# Substitutions in a nanobody directed at the XerC core-binding domain

The target was the core-binding domain of the tyrosine recombinase XerC from Bradyrhizobium diazoefficiens: PSIAQEMTRWLSHLGAERRLSPKTLEAYGRDLRQCLDFLCNHWGERVTLKRFAALEATDVRAFMAMRRADDIAGRSLMRALAGLRSFGRFLE

The starting binder was a 116-residue nanobody: QLQLVESGGGLVQAGGSLRLSCTASGSADFMGWFRQGPGKEREFVAVIDWEAGFAYYVDSVKGRFTISRDNAKNTLYLQMNSLKSEDTAVYYCAAFDMSISGKQYWGKGTRVTVSS

Co-folded model of the target and the binder:
Amino acid sequence: PSIAQEMTRWLSHLGAERRLSPKTLEAYGRDLRQCLDFLCNHWGERVTLKRFAALEATDVRAFMAMRRADDIAGRSLMRALAGLRSFGRFLE
Amino acid sequence: QLQLVESGGGLVQAGGSLRLSCTASGSADFMGWFRQGPGKEREFVAVIDWEAGFAYYVDSVKGRFTISRDNAKNTLYLQMNSLKSEDTAVYYCAAFDMSISGKQYWGKGTRVTVSS
């Protein structure tokens, strides 16, 4: 399955298991899409499930640097990191 | 609800050190420090993945600040060395836990003043 299909499954899982609101799920989905767009640009290649499984701490630090440029207050930074971890665990 | 209590702020001379503490009433996925300097917006300083222990820092504090945690005490620390006047701010502890409603929690802050 594609990484986009797994994102849809992940959000459906969060909605069913945690009963998160549609607005909260939309925010998590937006955060993860922004992360994947960043990784595509950062790596210079398409983000496949196989490539995502090779994600390293330095990639996460680069994402955080990009995110801080857009959100100095950091209100969404921790949400985005939690979403990324949640998605990574879901794929395992 | 998750409660966060900071301590350790104070007045310090440039080049000095301070250690901030933040005690949490429960667990969180991520905990971190933010700061708000005079006339500035609140900004990210450091965050730690509570379970894995990975830490991330804003560039301006790398090599000078160290974030750490003590799982047994539910306590987050920020060791601040080689302090500069630009580090003067109110420092806020923050936590985020997707399992508790997915909200971000804030402490009331502790003031750090660095005099030249």

Residues are numbered sequentially along each chain, without an antibody numbering scheme. All structures and outcomes were computed, and none was confirmed by experiment.

The site was mostly helical, with a nonpolar patch formed by target Met78, Leu81 and Ala82 and several arginines nearby. In the starting design, binder Phe30, Val47, Ala94 and Phe96 gathered around target Met78, while binder Asp29, Asp49 and Glu51 formed salt bridges with target Arg85. Binder Phe44 and Tyr56 met target Met64. Each candidate was made from the working design, the best up to that point, and compared with it.

## F96Y

F96Y was predicted to bind far better and entered the working design. Binder Phe96 had rested against target Tyr28, Met78, Arg79 and Ala82. Tyrosine kept these contacts and added a hydrogen bond to Tyr28, while binder Met98 reached target Leu14. The hydroxyl probably anchored a ring that already fitted well.

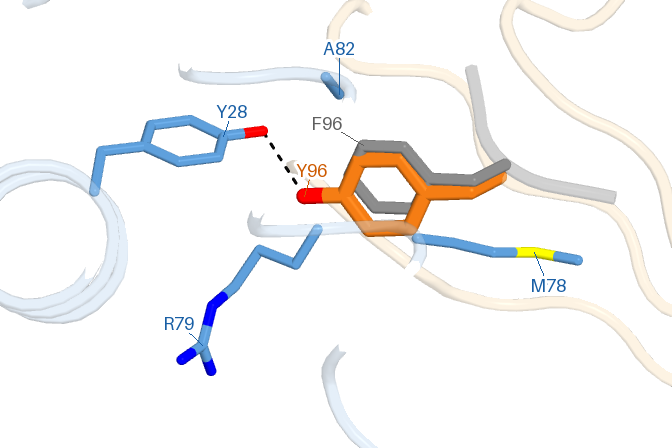
F96Y with target Tyr28, Met78, Arg79 and Ala82, showing the old side chain in gray, the new one in orange and target residues in blue. Dashes in these pictures mark polar contacts in a single prediction; the text follows the consensus of the predictions, so the two can differ.

## M98I and S101N

Combining M98I with S101N gave a predicted loss, and neither was kept. Binder Met98 had touched target Leu14, Tyr28, Ala82 and Ser86, whereas isoleucine reached only Tyr28. Binder Asn101 turned a marginal contact with target Thr24 into hydrogen bonds with Ser21 and Thr24. The lost packing may have outweighed these bonds, although the effects were not separated.

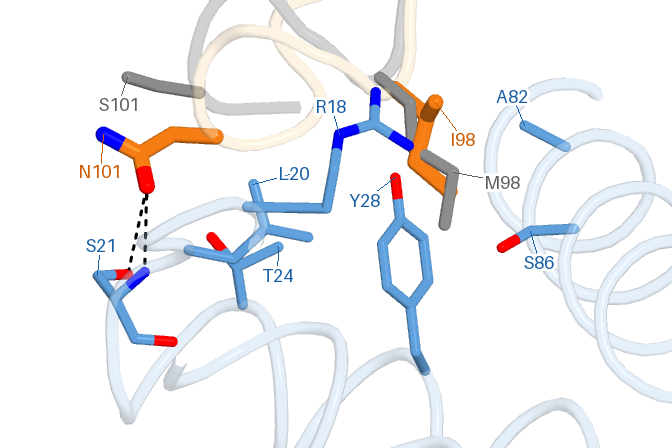
M98I and S101N with target Ser21, Thr24, Tyr28, Ala82 and Ser86.

## A94L

The A94L candidate was expected to be a far weaker binder and was set aside. Binder Ala94 had sat against target Met78, but the leucine variant could not be placed reliably on the target. A larger side chain may not fit so close to Met78.

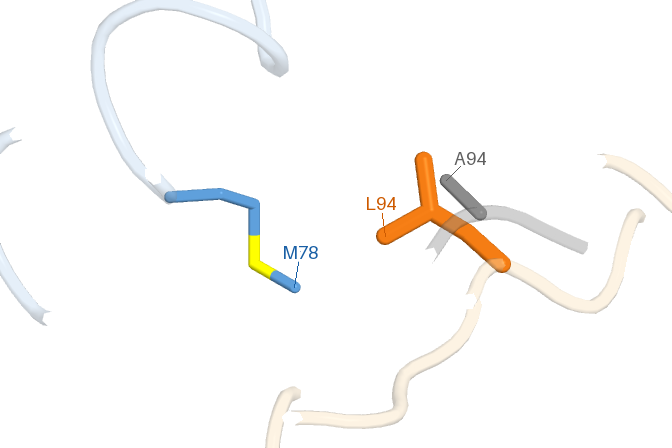
A94L beside target Met78.

## M98H

M98H was computed to be unfavorable, so methionine stayed. Binder His98 retained target Tyr28 but lost Leu14, Ala82 and Ser86. A rigid, polar ring probably followed this surface less well than the flexible methionine.

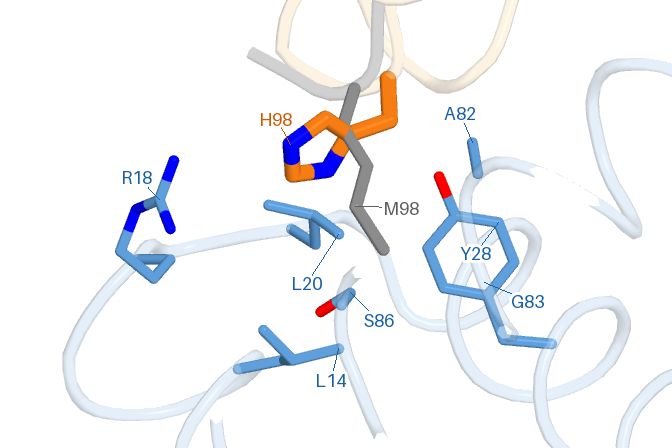
M98H with target Leu14, Tyr28, Ala82 and Ser86.

## S99W

S99W left predicted binding about the same and was not adopted. Binder Ser99 had only grazed target Arg18, while tryptophan lay against both Arg18 and Leu14. Binder Ala94 meanwhile lost contact with target Met78. Extra bulk at this apparently peripheral position brought no net benefit.

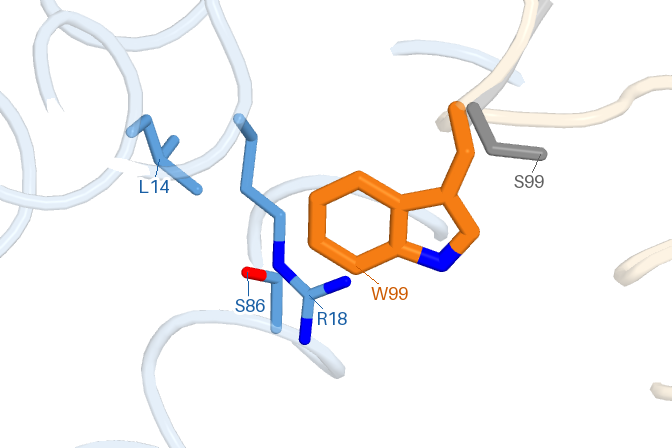
S99W with target Leu14, Arg18 and Ser86.

## E51K and Y96L

Together, E51K and Y96L produced a large predicted loss and were dropped. Binder Glu51 had paired with target Arg89, and binder Tyr96 had hydrogen-bonded to target Tyr28. The new complex was too uncertain for contacts to be assigned. Charge repulsion and removal of the aromatic ring were both plausible causes.

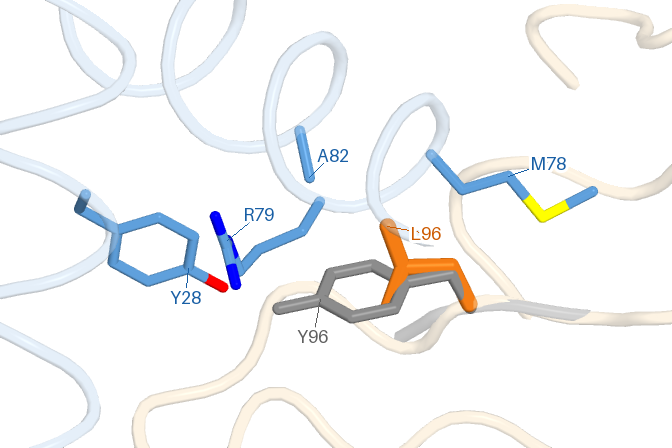
Y96L laid onto the earlier design's pose, with target Tyr28, Met78, Arg79 and Ala82.

## Y96V

With Y96V alone, the nanobody was predicted to bind far worse, and tyrosine was retained. Binder Val96 still touched target Met78 and Ala82 but no longer reached Tyr28 or Arg79. New contacts elsewhere, including a hydrogen bond from the binder Gly102 backbone to target Tyr28, did not compensate. The position appeared to need the reach of an aromatic ring.

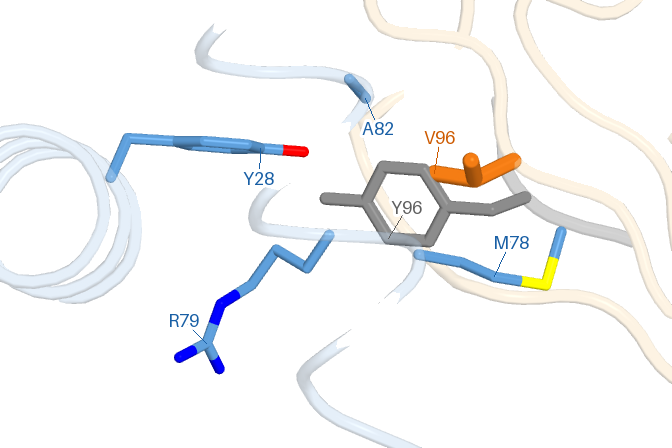
Y96V with target Tyr28, Met78, Arg79 and Ala82.

## A55T

A55T was predicted to be helpful and joined F96Y in the working design. Binder Ala55 had scarcely met target Arg61, whereas Thr55 hydrogen-bonded to it through the binder backbone. Neighboring binder Tyr56 also gained a hydrogen bond to the backbone of target Ala65. Since neither bond used the threonine side chain, it may have acted by adjusting the local conformation.

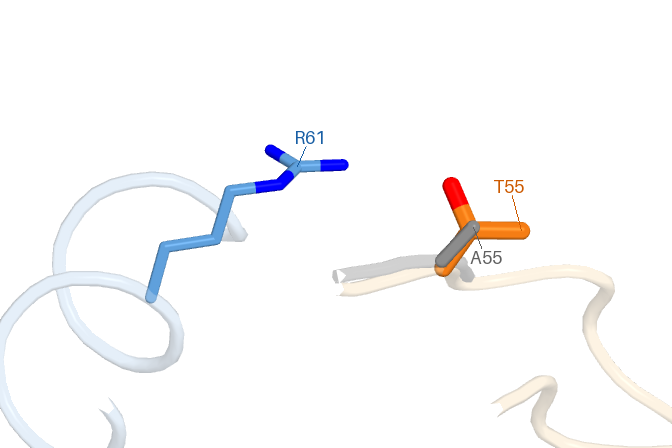
A55T beside target Arg61.

## I100H

I100H was computed to be neutral and was not carried forward. Binder Ile100 had brushed target Leu20, and histidine found no consistent partner. This side chain seemed to contribute little directly to the interface.

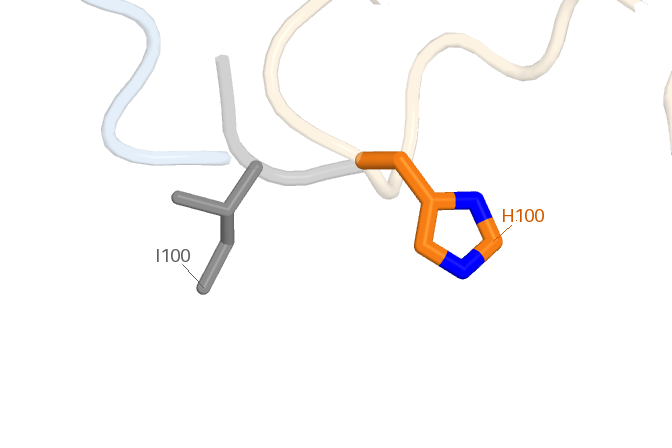
I100H with the old binder laid onto the new pose and no target residue close enough to be drawn.

## F30A and Q104E

The candidate carrying F30A and Q104E was expected to be a weaker binder and was discarded. Binder Phe30 had covered target Leu81, Ala82 and Arg85, while alanine only skimmed Met78. Binder Asp29 also exchanged its salt bridge to target Arg85 for one to Arg89. Binder position 104 stayed in marginal contact with target Arg75, so the missing ring was the likelier cause, though it was not tested alone.

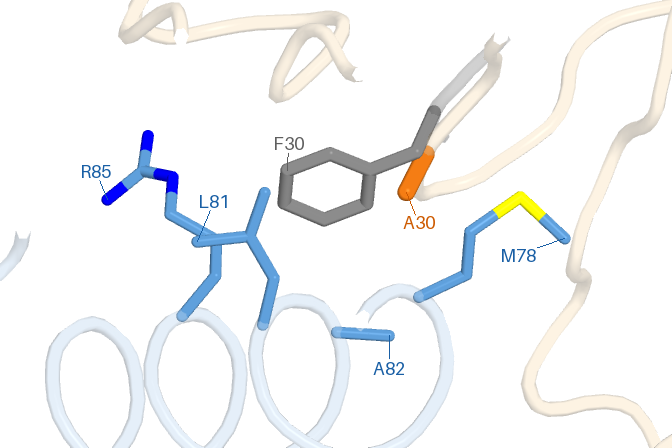
F30A with target Met78, Leu81, Ala82 and Arg85.

## D49Y and Y96D

D49Y with Y96D was predicted to be very harmful, leaving the working design unchanged. The substitutions removed the charge with which binder Asp49 had paired with target Arg85, and the ring that binder Tyr96 had set against target Tyr28 and Met78. No dependable model of the complex emerged, and either change could have been responsible.

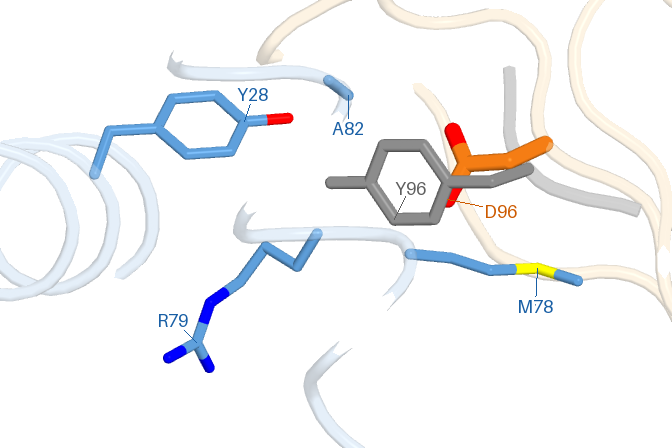
Y96D laid onto the earlier design's pose, with target Tyr28, Met78, Arg79 and Ala82.

## T55D and A95I

T55D and A95I were jointly computed to be unfavorable and were not kept. Binder Asp55 preserved the backbone hydrogen bond to target Arg61 and added a salt bridge, while binder position 95 remained at the fringe of target Met78. Elsewhere, binder Asp29 switched from target Arg85 to Arg89, and binder Phe34 and Phe44 lost target Gly74 and Arg68, respectively. These shifts may have cost more than the new charge pair supplied.

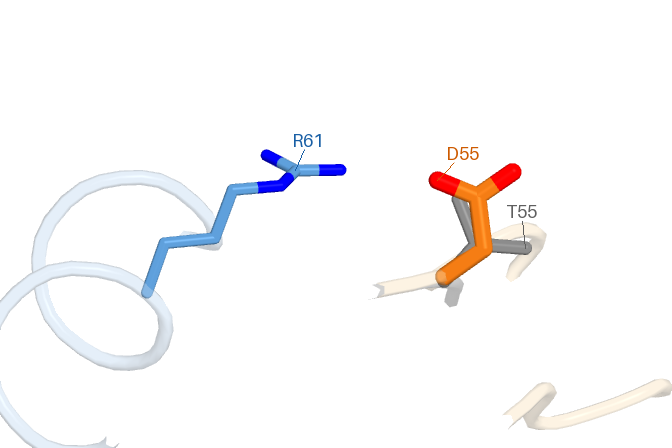
T55D beside target Arg61.

## E51A

A predicted loss followed E51A, so glutamate stayed. Binder Glu51 had formed a salt bridge with target Arg89, whereas alanine made only glancing contact with Arg85. This suggested that the negative charge mattered beside these arginines.

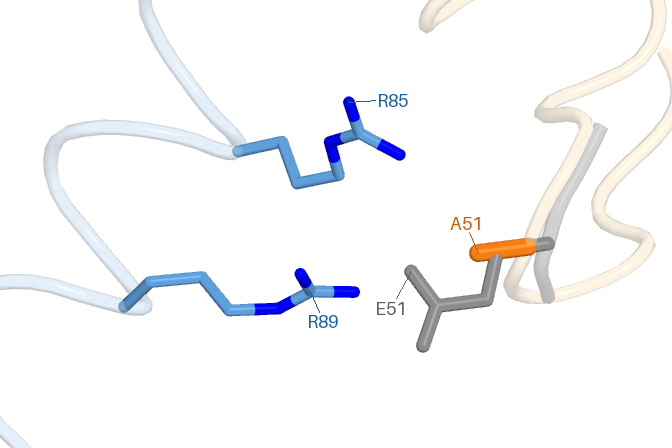
E51A with target Arg85 and Arg89.

## D29Y

The D29Y candidate was predicted to bind far worse and was rejected. Binder Asp29 had lain against target Arg85 in a salt bridge, but tyrosine hardly reached it. Binder Phe34, Phe44 and Ser101 also lost contacts with target Gly74, Arg68 and Thr24, respectively. The charge pair may therefore have helped to orient the whole nanobody.

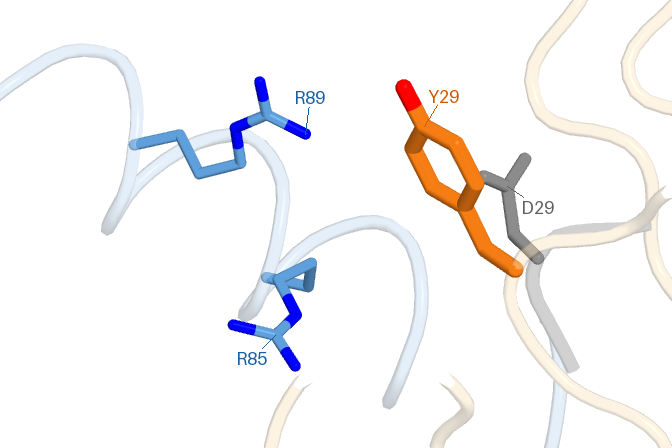
D29Y with target Arg85 and Arg89.

## I100S and S101N

I100S with S101N gave a predicted gain, and both entered the working design. Binder Ser100 had no stable contact, giving up a faint one with target Leu20. Binder Asn101 kept the backbone hydrogen bond that serine had made to target Thr24, added hydrogen bonds to Ser21 and Thr24, and nestled against Leu20 and Ser21. The longer amide seemed suited to this polar patch, although the gain belonged to the pair.

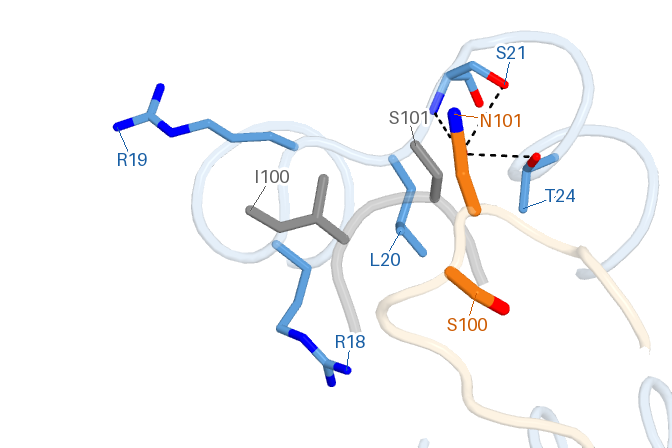
I100S and S101N with target Leu20, Ser21 and Thr24.

## Y56Q

Y56Q was predicted to be harmful and was not adopted. Binder Tyr56 had leaned on target Arg61 and Met64 and hydrogen-bonded to the Ala65 backbone, but glutamine kept only Met64. Binder Phe54 also lost target Ala57, Val60 and Arg61, and binder Lys62 came near the like-charged Arg61. The tyrosine probably held this segment in place against the helix.

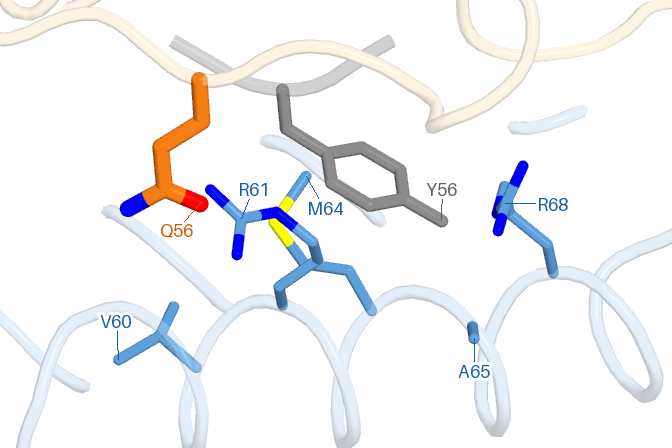
Y56Q with target Val60, Arg61, Met64 and Ala65.

## S99Q

Predicted binding was essentially unchanged by S99Q, and serine remained. Binder Gln99 made fuller contact with target Arg18, while binder Asn101 lost its packing against target Ser21. As with tryptophan, a closer approach to Arg18 offered no evident advantage.

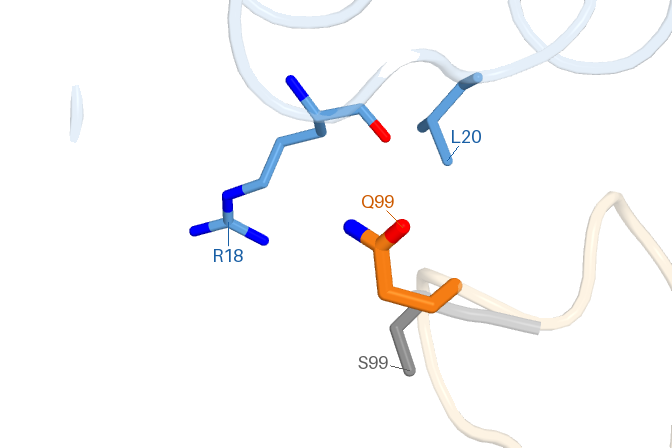
S99Q with target Arg18 and Leu20.

## M98I

As a single substitution, M98I was predicted to be harmless but no improvement, so it was not kept. Binder Ile98 lost target Leu14, retained Tyr28, Ala82 and Ser86, and added a backbone hydrogen bond to Tyr28. In the earlier candidate with Ile98 and Asn101, which lacked A55T and I100S, it had reached only Tyr28. Tolerance of isoleucine thus appeared to depend on the rest of the binder.

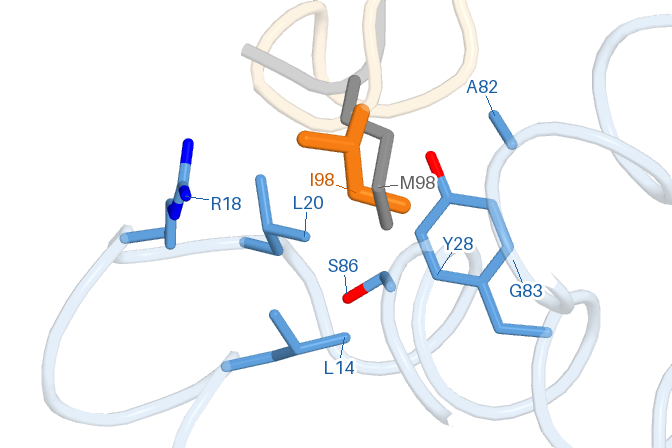
M98I with target Leu14, Tyr28, Ala82 and Ser86.

## A94I

A94I was computed to be highly unfavorable, and alanine was retained. Binder Ala94 had by then only lightly touched target Met78, and isoleucine made closer contact. However, binder Phe30 lost Met78, binder Tyr96 lost its packing with target Tyr28, and binder Asn101 lost a hydrogen bond to target Ser21. Taken with A94L, this suggested that bulk here displaced more valuable contacts.

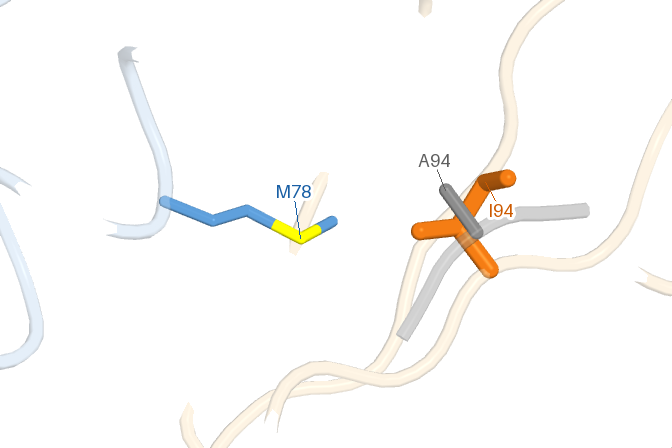
A94I beside target Met78.

## The final design and what the target favored

The best design overall carried A55T, F96Y, I100S and S101N and was predicted to bind far better than the start, with a confidently modelled interface.

Its sequence was: QLQLVESGGGLVQAGGSLRLSCTASGSADFMGWFRQGPGKEREFVAVIDWEAGFTYYVDSVKGRFTISRDNAKNTLYLQMNSLKSEDTAVYYCAAYDMSSNGKQYWGKGTRVTVSS

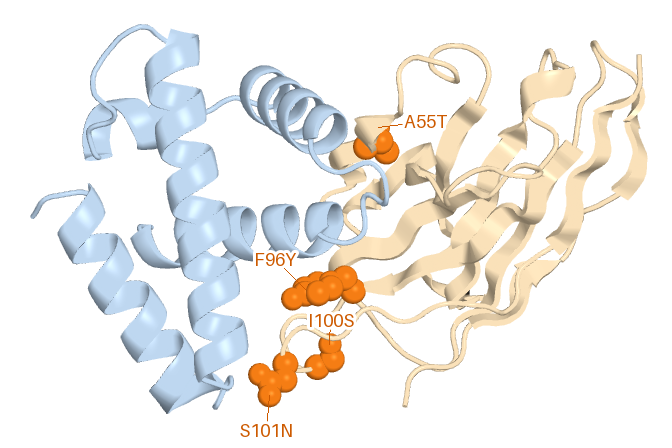
The whole final complex, with the target in pale blue, the binder in pale orange and the side chains that differ from the start as orange spheres.

The predictions favored an aromatic center on the binder. Tyrosine was the best residue tried at position 96, where it covered target Met78 and Ala82 and hydrogen-bonded to Tyr28. Binder Tyr56 supported the contact with target Arg61 and Met64, and binder Phe30 probably did the same at target Leu81 and Ala82. Facing target Arg85 and Arg89, the predictions favored acidic residues at binder positions 29 and 51 and, less certainly, 49.

Around this center, they favored threonine at binder position 55 and the pairing of Ser100 with Asn101, whose amide met target Ser21 and Thr24. Binder position 98 did best with a nonpolar side chain spanning target Tyr28, Ala82 and Ser86, while single substitutions at 99 and 100 made little difference. The changes to avoid, by these predictions, were enlarging binder Ala94, removing the aromatic rings at 56 and 96, and giving up the acids that faced target Arg85 and Arg89.